Scientist: How does a nanobody grip a site that mixes exposed leucines, charged side chains, a histidine and the backbone edge of a strand? The target is a nematode BPM/SPOP BACK domain-containing protein, possibly just one domain of it.

Target sequence: MCEQALCLNLTNENACETLILADLHSAEQLKHQAIDYINVHANEIMESDGWGCLVRDHPPLLAEVFRALATQQTPPIIMSHPPRKRLKHL

Starting nanobody: EVQLVESGGGLVQPGGSLRLSCAASGRTFSTYAMGWFRQAPGKGRELVASISSSGDRSYYPDSVEGRFTISRDNAKRMVYLQMNSLRAEDTAVYYCAALELRPTYISYPYWGQGTQVTVSS

The two are predicted to dock like this:
């Protein structure tokens, strides 16, 4: 073994690619970490090349990112369950 | 431990094609996802393709999408990179790598020694 290991921590530049790779490998913990990272840094990440790739080539993953974001914007009660039967009043 | 050996590099003209091979030896090749990286002089390593352990899913960055194809043969312990429509900017040393998933990052603990690809007239 002569090779030095490469470790790719999450950054604004690699977050979307990391999400795609985590999903490809069924790495659920990393996938959730990447989704959370993207949603925390969404303003910067939506301008990245990786976001473009996510939107064009991985729509189901984009839907997961959006679903996670929408859940975060639901009023938190340390929400274990978003309201499923929320009455429509709008 | 996995040992990886790349082959198939060489000199090719722009617009040409080249097929790289990665032979794996050692333990559980079929349990690893695999990737190809490249490194041009004075630059960092760039992922150009990744393939799932079963071979059913692949990823490419925009710079090579549509031109490069990764594949694997788990029975032969081989990973391949078919490179078409080559350009001068594809000139680099190409590395095969295995990856391990960590809770907060991706690790590539096993690498080959690399094979040179030169695209020049």
């Amino acid at each position: 073994m002569c090779e030095q290991a490469l470790c790719l921590n999450l950054t604004n530049e690699n977050a979307c690619e990391t999400l795609i790779l985590a999903d490809l490998h069924s790495a659920e913990q990393l996938k959730h970490q990447a989704i959370d990272y993207i949603n925390v840094h969404a303003n910067e990440i939506m301008e990245s090349d990786g976001w473009g790739c996510l939107v064009r080539d991985h729509p189901p993953l984009l839907a997961e990112v959006f679903r996670a974001l929408a859940t975060q914007q639901t009023p938190p009660i340390i929400m274990s369950h978003p309201p499923r039967k929320r009455l429509k009043h709008l | 431990e996995v040992q990886l050996v790349e082959s198939g590099g060489g000199l090719v003209q722009p617009g040409g094609s080249l097929r790289l091979s990665c032979a794996a030896s050692g333990r559980t090749f079929s349990t690893y996802a695999m990737g190809w990286f490249r490194q041009a002089p004075g630059k960092g390593r760039e992922l150009v393709a990744s393939i799932s352990s079963s071979g059913d899913r692949s990823y490419y960055p925009d710079s090579v999408e549509g031109r490069f194809t990764i594949s694997r043969d788990n029975a032969k312990r081989m990973v391949y990179l078919q490179m078409n429509s080559l350009r001068a900017e594809d000139t680099a040393v190409y590395y095969c790598a295995a990856l391990e998933l960590r809770p907060t990052y991706i690790s590539y603990p096993y690498w080959g020694q690399g094979t040179q690809v030169t695209v020049s007239s």

Colleague: It has to cover the nonpolar surface while giving buried polar groups partners. In the starting model, the binder's CDR3 loop pairs with the backbone of target Leu6 and Leu8, while CDR2 meets the helical surface from target Glu17 to His25. All structures and binding outcomes here are computed predictions, and none has been measured. Numbering runs sequentially along each chain.

Scientist: What does T104N do in CDR3?

Colleague: Predicted binding is about the same. Binder Thr104 rests against target Gln33, whereas asparagine only brushes Leu10, Leu30 and Gln33. Target Leu30 trades binder Ile106 for Leu101, and binder Trp111 loses a hydrogen bond to the target Gln4 backbone. The starting design stays.

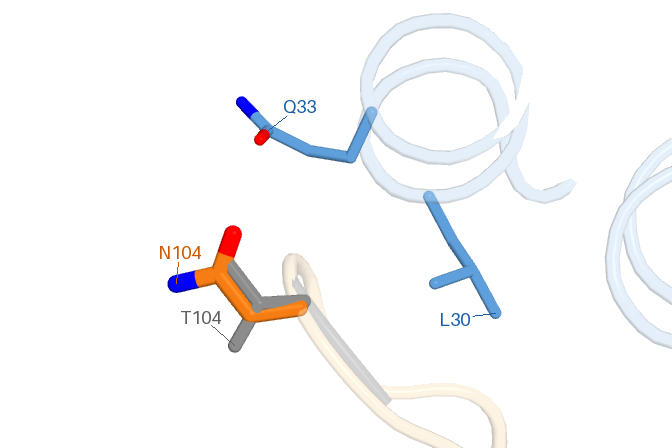
T104N beside target Leu30 and Gln33, with the old side chain gray, the new one orange and target residues blue. In every panel, a dashed line is a polar contact in that particular model; the text counts only contacts that most of the models share.

Scientist: And L99T, also in CDR3?

Colleague: That substitution is computed to be unfavorable. Binder Leu99 lies against target His25, and with threonine the complex cannot be modelled reliably. A smaller, more polar side chain may cover the histidine ring less well. Leu99 is retained.

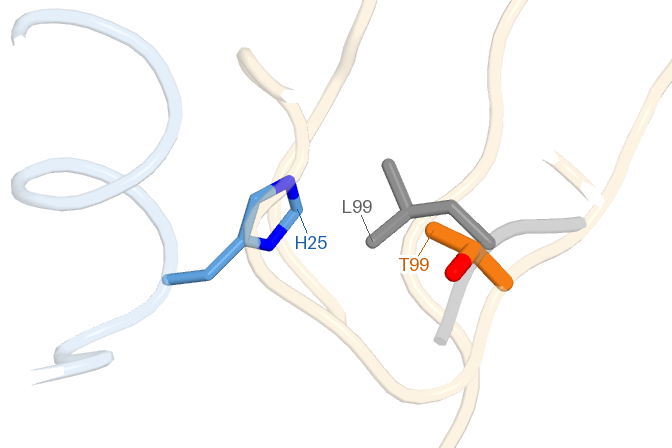
L99T near target His25, superimposed on the earlier design's pose.

Scientist: What about A33G in CDR1?

Colleague: This variant is predicted to bind much more tightly and becomes the best design so far. Binder Ala33 contacts target His25, while glycine hardly reaches it. Less contact does not itself explain the gain, but removing the methyl group may relieve crowding or let the backbone settle differently.

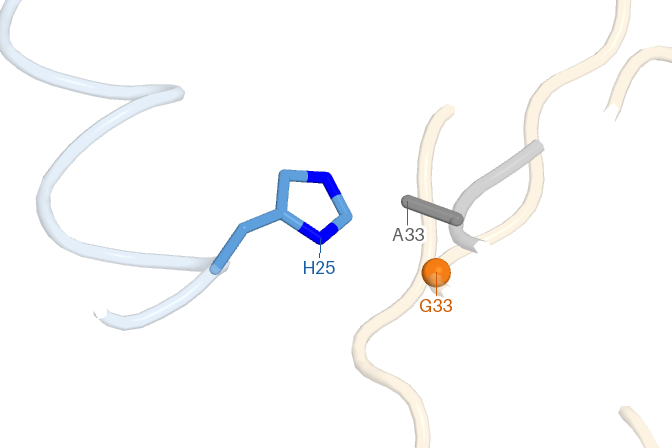
A33G beside target His25.

Scientist: The next step is S52N+T104I+Y108I, spanning CDR2 and CDR3. How does it fare?

Colleague: It is computed to be strongly unfavorable and is dropped. Binder Asn52 meets target Leu24 more fully than serine does, but Ile104 exchanges threonine's contact with target Gln33 for glancing ones. Binder Tyr108 only grazes target Leu21 in the parent model, and Ile108 has no consistent partner. Binder Pro103 also loses its packing against target Gln29. The cost cannot be assigned to one substitution.

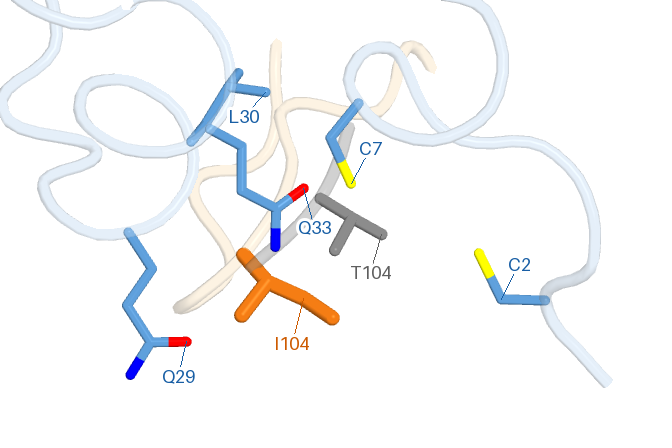
T104I among target Cys2, Cys7, Gln29, Leu30 and Gln33.

Scientist: What happens with L101S+P103Y+Y108R, all in CDR3?

Colleague: The nanobody is predicted to bind far more weakly, so none is kept. Beforehand, binder Leu101 covers target His25 and Ala27, Pro103 meets target Gln29 and forms a backbone hydrogen bond with Leu30, and Tyr108 skims target Leu21. The variant's placement is too uncertain to describe new contacts. Lost nonpolar cover, a looser loop or the added charge could each contribute.

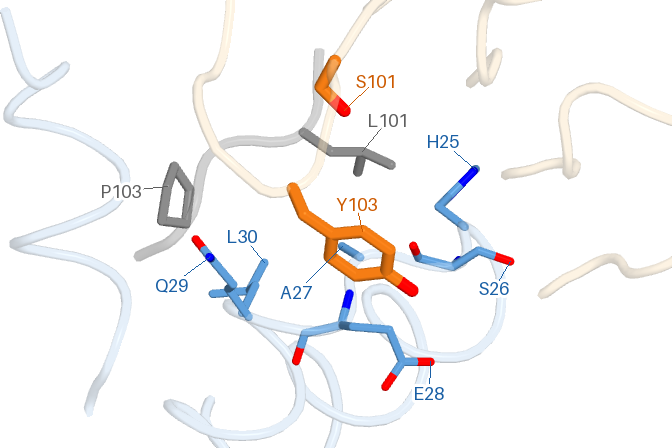
L101S+P103Y overlaid on the earlier design's pose, along target His25 through Leu30.

Scientist: How about L99I?

Colleague: It is computed to be favorable and joins A33G in the best design so far. Isoleucine contacts target His25 just as leucine does, while target Leu30 switches from binder Ile106 to Leu101. The different shape may adjust the loop's packing. Since isoleucine and threonine both branch near the backbone, threonine's problem is more likely its size or polarity.

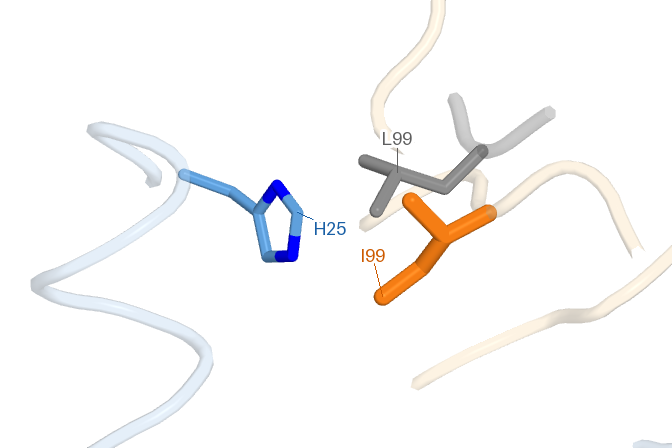
L99I beside target His25.

Scientist: And R57K+P103I+S107K, across CDR2 and CDR3?

Colleague: There is little predicted change, and the set is not adopted. Binder Arg57 makes a salt bridge and a hydrogen bond with target Asp23, whereas lysine keeps only the neighboring Leu24 contact. Binder Ile103 still meets target Gln29 but lacks the backbone bond to Leu30. Binder Lys107 lies against target Cys7, which serine merely brushes, so gains may offset losses.

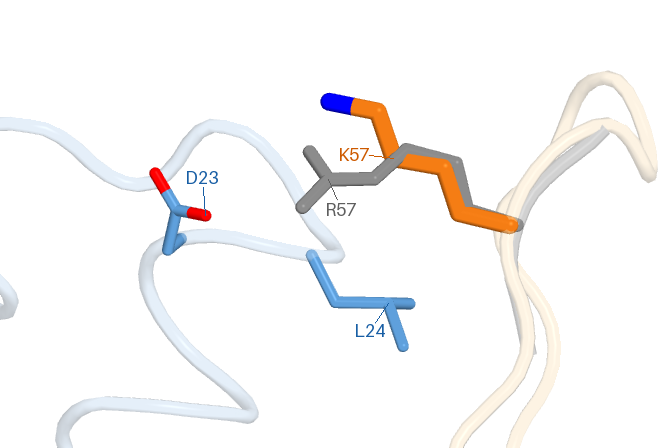
R57K beside target Asp23 and Leu24.

Scientist: What does Y108L do alone?

Colleague: It is computed to be highly unfavorable. In the best design so far, binder Tyr108 pairs its backbone with target Leu6 and nestles against Leu6 and Leu8. The leucine variant has no dependable bound arrangement. Hydrophobicity alone seems insufficient, and tyrosine's broad ring may help seat CDR3 along the strand. Tyr108 stays.

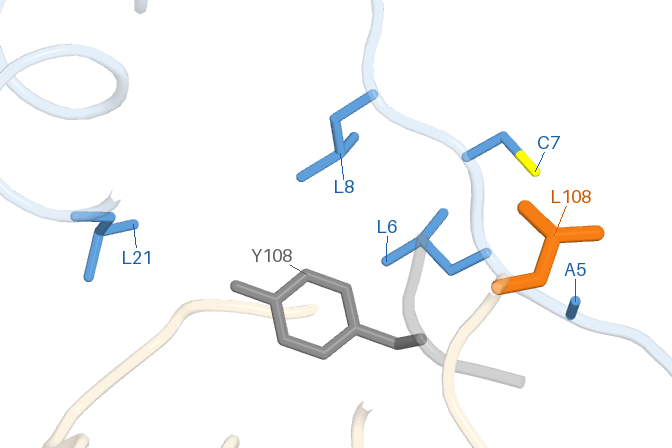
Y108L placed on the earlier design's pose, near target Ala5 through Leu8 and Leu21.

Scientist: What comes of S52N+R57K+S58T in CDR2?

Colleague: The combination is computed to be roughly neutral and is not carried forward. Binder Asn52 gains closer contact with target Leu24, Lys57 again gives up the interactions with target Asp23, and Thr58, like serine, scarcely reaches Leu24. These effects may cancel, or each may be small.

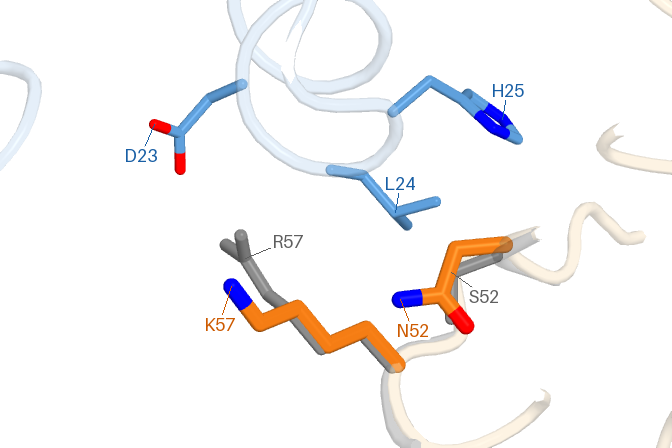
S52N+R57K near target Asp23, Leu24 and His25.

Scientist: What about T104N now that Gly33 and Ile99 are present?

Colleague: Predicted binding again holds level, so threonine remains. Asparagine replaces the target Gln33 contact with light touches on Leu10, Leu30 and Gln33. Binder framework Phe37 picks up target Leu6, without evident net benefit.

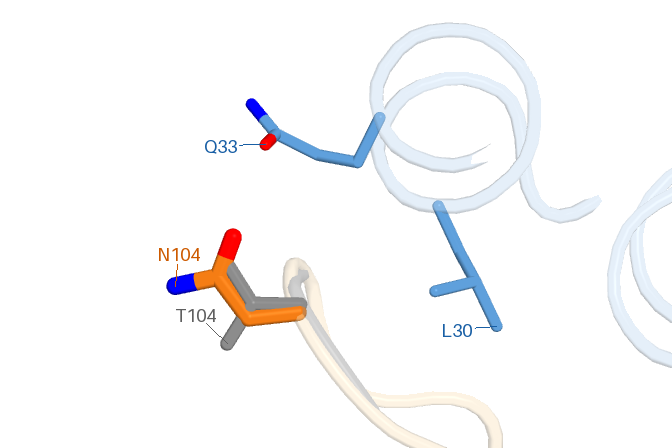
T104N near target Leu30 and Gln33.

Scientist: And Y59F in CDR2?

Colleague: With phenylalanine, the design is predicted to bind more weakly. Both rings lie against target Glu17, Ile20 and Leu21, but only tyrosine has the hydroxyl that hydrogen-bonds to Glu17. Because the packing survives, that bond is the likely difference, and Tyr59 is kept.

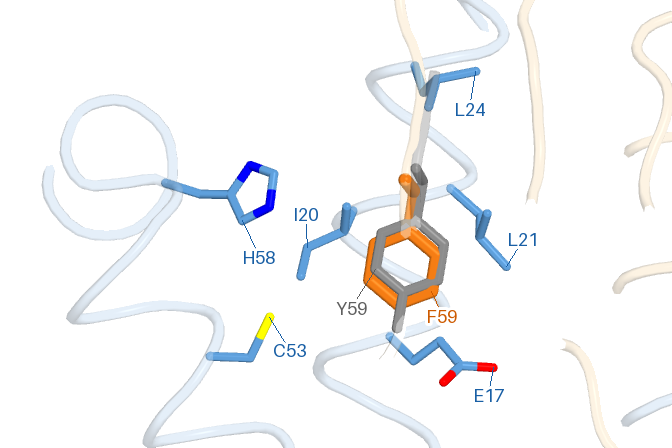
Y59F with nearby target residues, including Glu17, Ile20 and Leu21.

Scientist: How does Y105H in CDR3 compare?

Colleague: It is computed to be unfavorable and is set aside. Histidine preserves tyrosine's contacts with target Cys7 and Asn9, but the backbone bond between binder Pro103 and target Leu30 disappears. The larger ring may help position the neighboring stretch of loop.

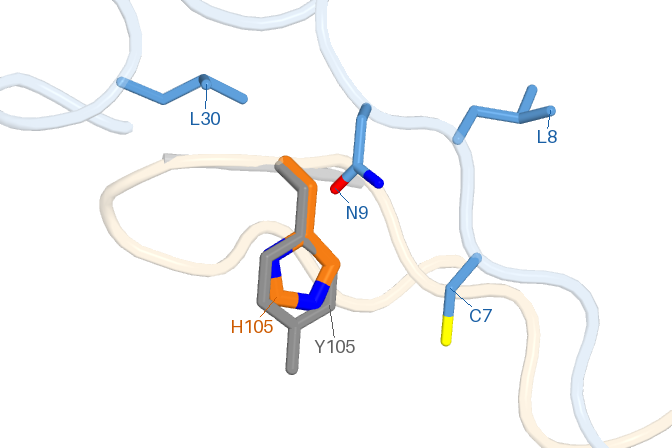
Y105H beside target Cys7, Leu8, Asn9 and Leu30.

Scientist: What is the result of G33V?

Colleague: The variant is predicted to bind much more weakly, so glycine stays. Binder Gly33 just reaches target His25, and valine yields no trustworthy model of the complex. Glycine outperforms both alanine and valine, suggesting there is little room for a side chain here.

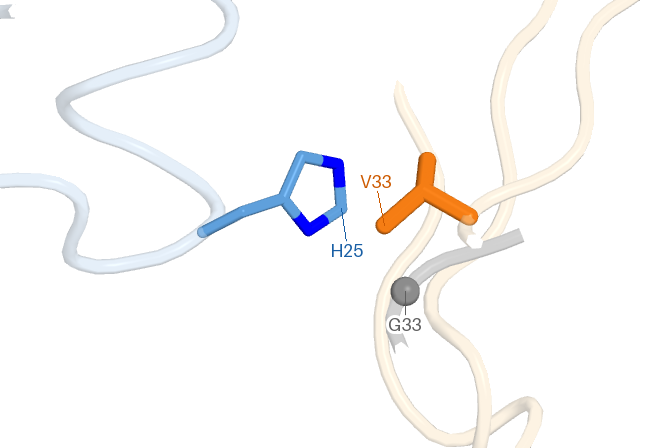
G33V near target His25, overlaid on the earlier design's pose.

Scientist: And S107G in CDR3?

Colleague: This step is computed to be unfavorable, and serine is retained. Binder Ser107 lightly touches target Ala5, Leu6 and Cys7, and glycine still brushes the latter two, so local contacts explain little. Binder Leu101 loses target Leu30, perhaps because glycine loosens the loop.

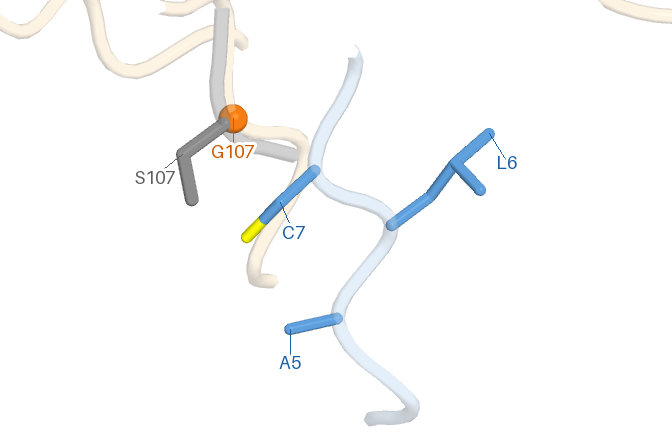
S107G alongside target Ala5, Leu6 and Cys7.

Scientist: What about S50N+S52N+T104N, in CDR2 and CDR3?

Colleague: This design is predicted to bind more tightly and becomes the best design so far. Binder Asn50 keeps serine's hydrogen bond to target His25 and adds contact with Leu21, while Asn52 settles against target Leu24. Binder Asn104 makes only glancing contacts, and Leu101 loses target Leu30. T104N alone is neutral in earlier steps, which points toward the longer CDR2 side chains filling space against the helix, though neither is isolated.

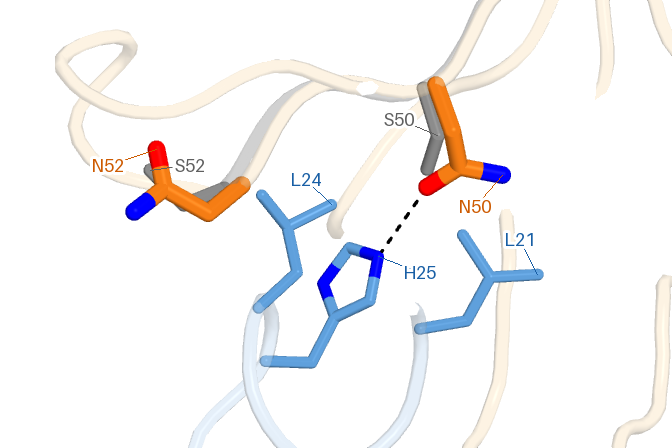
S50N+S52N beside target Leu21, Leu24 and His25.

Scientist: And G33I+N104F+Y108D, in CDR1 and CDR3?

Colleague: Together they are computed to be very unfavorable and are discarded. The new contacts cannot be modelled with confidence. Binder Ile33 may crowd target His25, Phe104 adds bulk at a lightly engaged position, and Asp108 puts a charge where tyrosine covers target Leu6 and Leu8. Their separate costs are unknown.

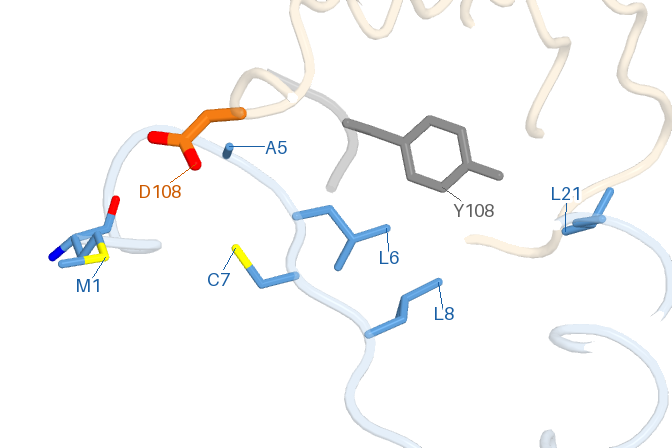
Y108D superimposed on the earlier design's pose, near target Met1, Ala5 through Leu8, and Leu21.

Scientist: Which design is best overall?

Colleague: The one carrying A33G+S50N+S52N+L99I+T104N. It is predicted to bind much more tightly than the start, and its interface is modelled with confidence.

Final sequence: EVQLVESGGGLVQPGGSLRLSCAASGRTFSTYGMGWFRQAPGKGRELVANINSSGDRSYYPDSVEGRFTISRDNAKRMVYLQMNSLRAEDTAVYYCAAIELRPNYISYPYWGQGTQVTVSS

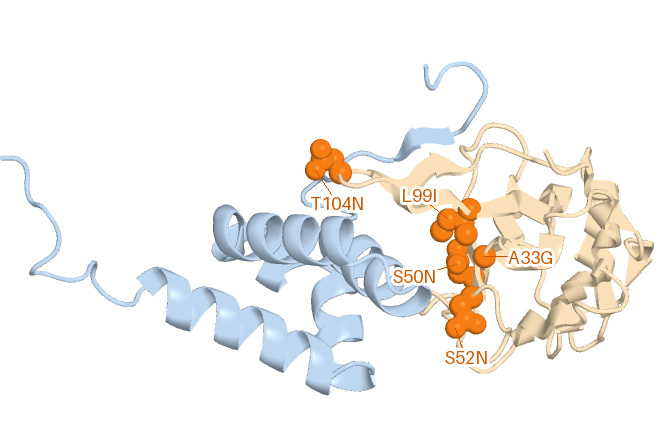
The whole final complex, with the target pale blue, the binder pale orange and side chains that differ from the start as orange spheres.

Scientist: So what does this target want from a binder?

Colleague: Around target His25, the predictions favor glycine at binder position 33, nonpolar Ile99 and Leu101, and a hydrogen-bonding side chain at 50. Along the adjoining helix, they favor binder Tyr59, with its hydroxyl directed to target Glu17, and the combination that sets Asn50 and Asn52 against target Leu21 and Leu24. Salt bridges join binder Arg57 to target Asp23 and binder Asp62 to target Arg56, although lysine at binder 57 is tolerated in combinations and Asp62 is never varied.

At the target strand, the models rely on backbone pairing from binder Ile106 and Tyr108, with Trp111 covering target Leu6, and they prefer tyrosine at both 105 and 108. Position 104 accepts threonine or asparagine. The predictions argue against bulk at 33, a small polar residue at 99, removing the hydroxyl at 59, histidine at 105, glycine at 107 and giving up the aromatic ring at 108.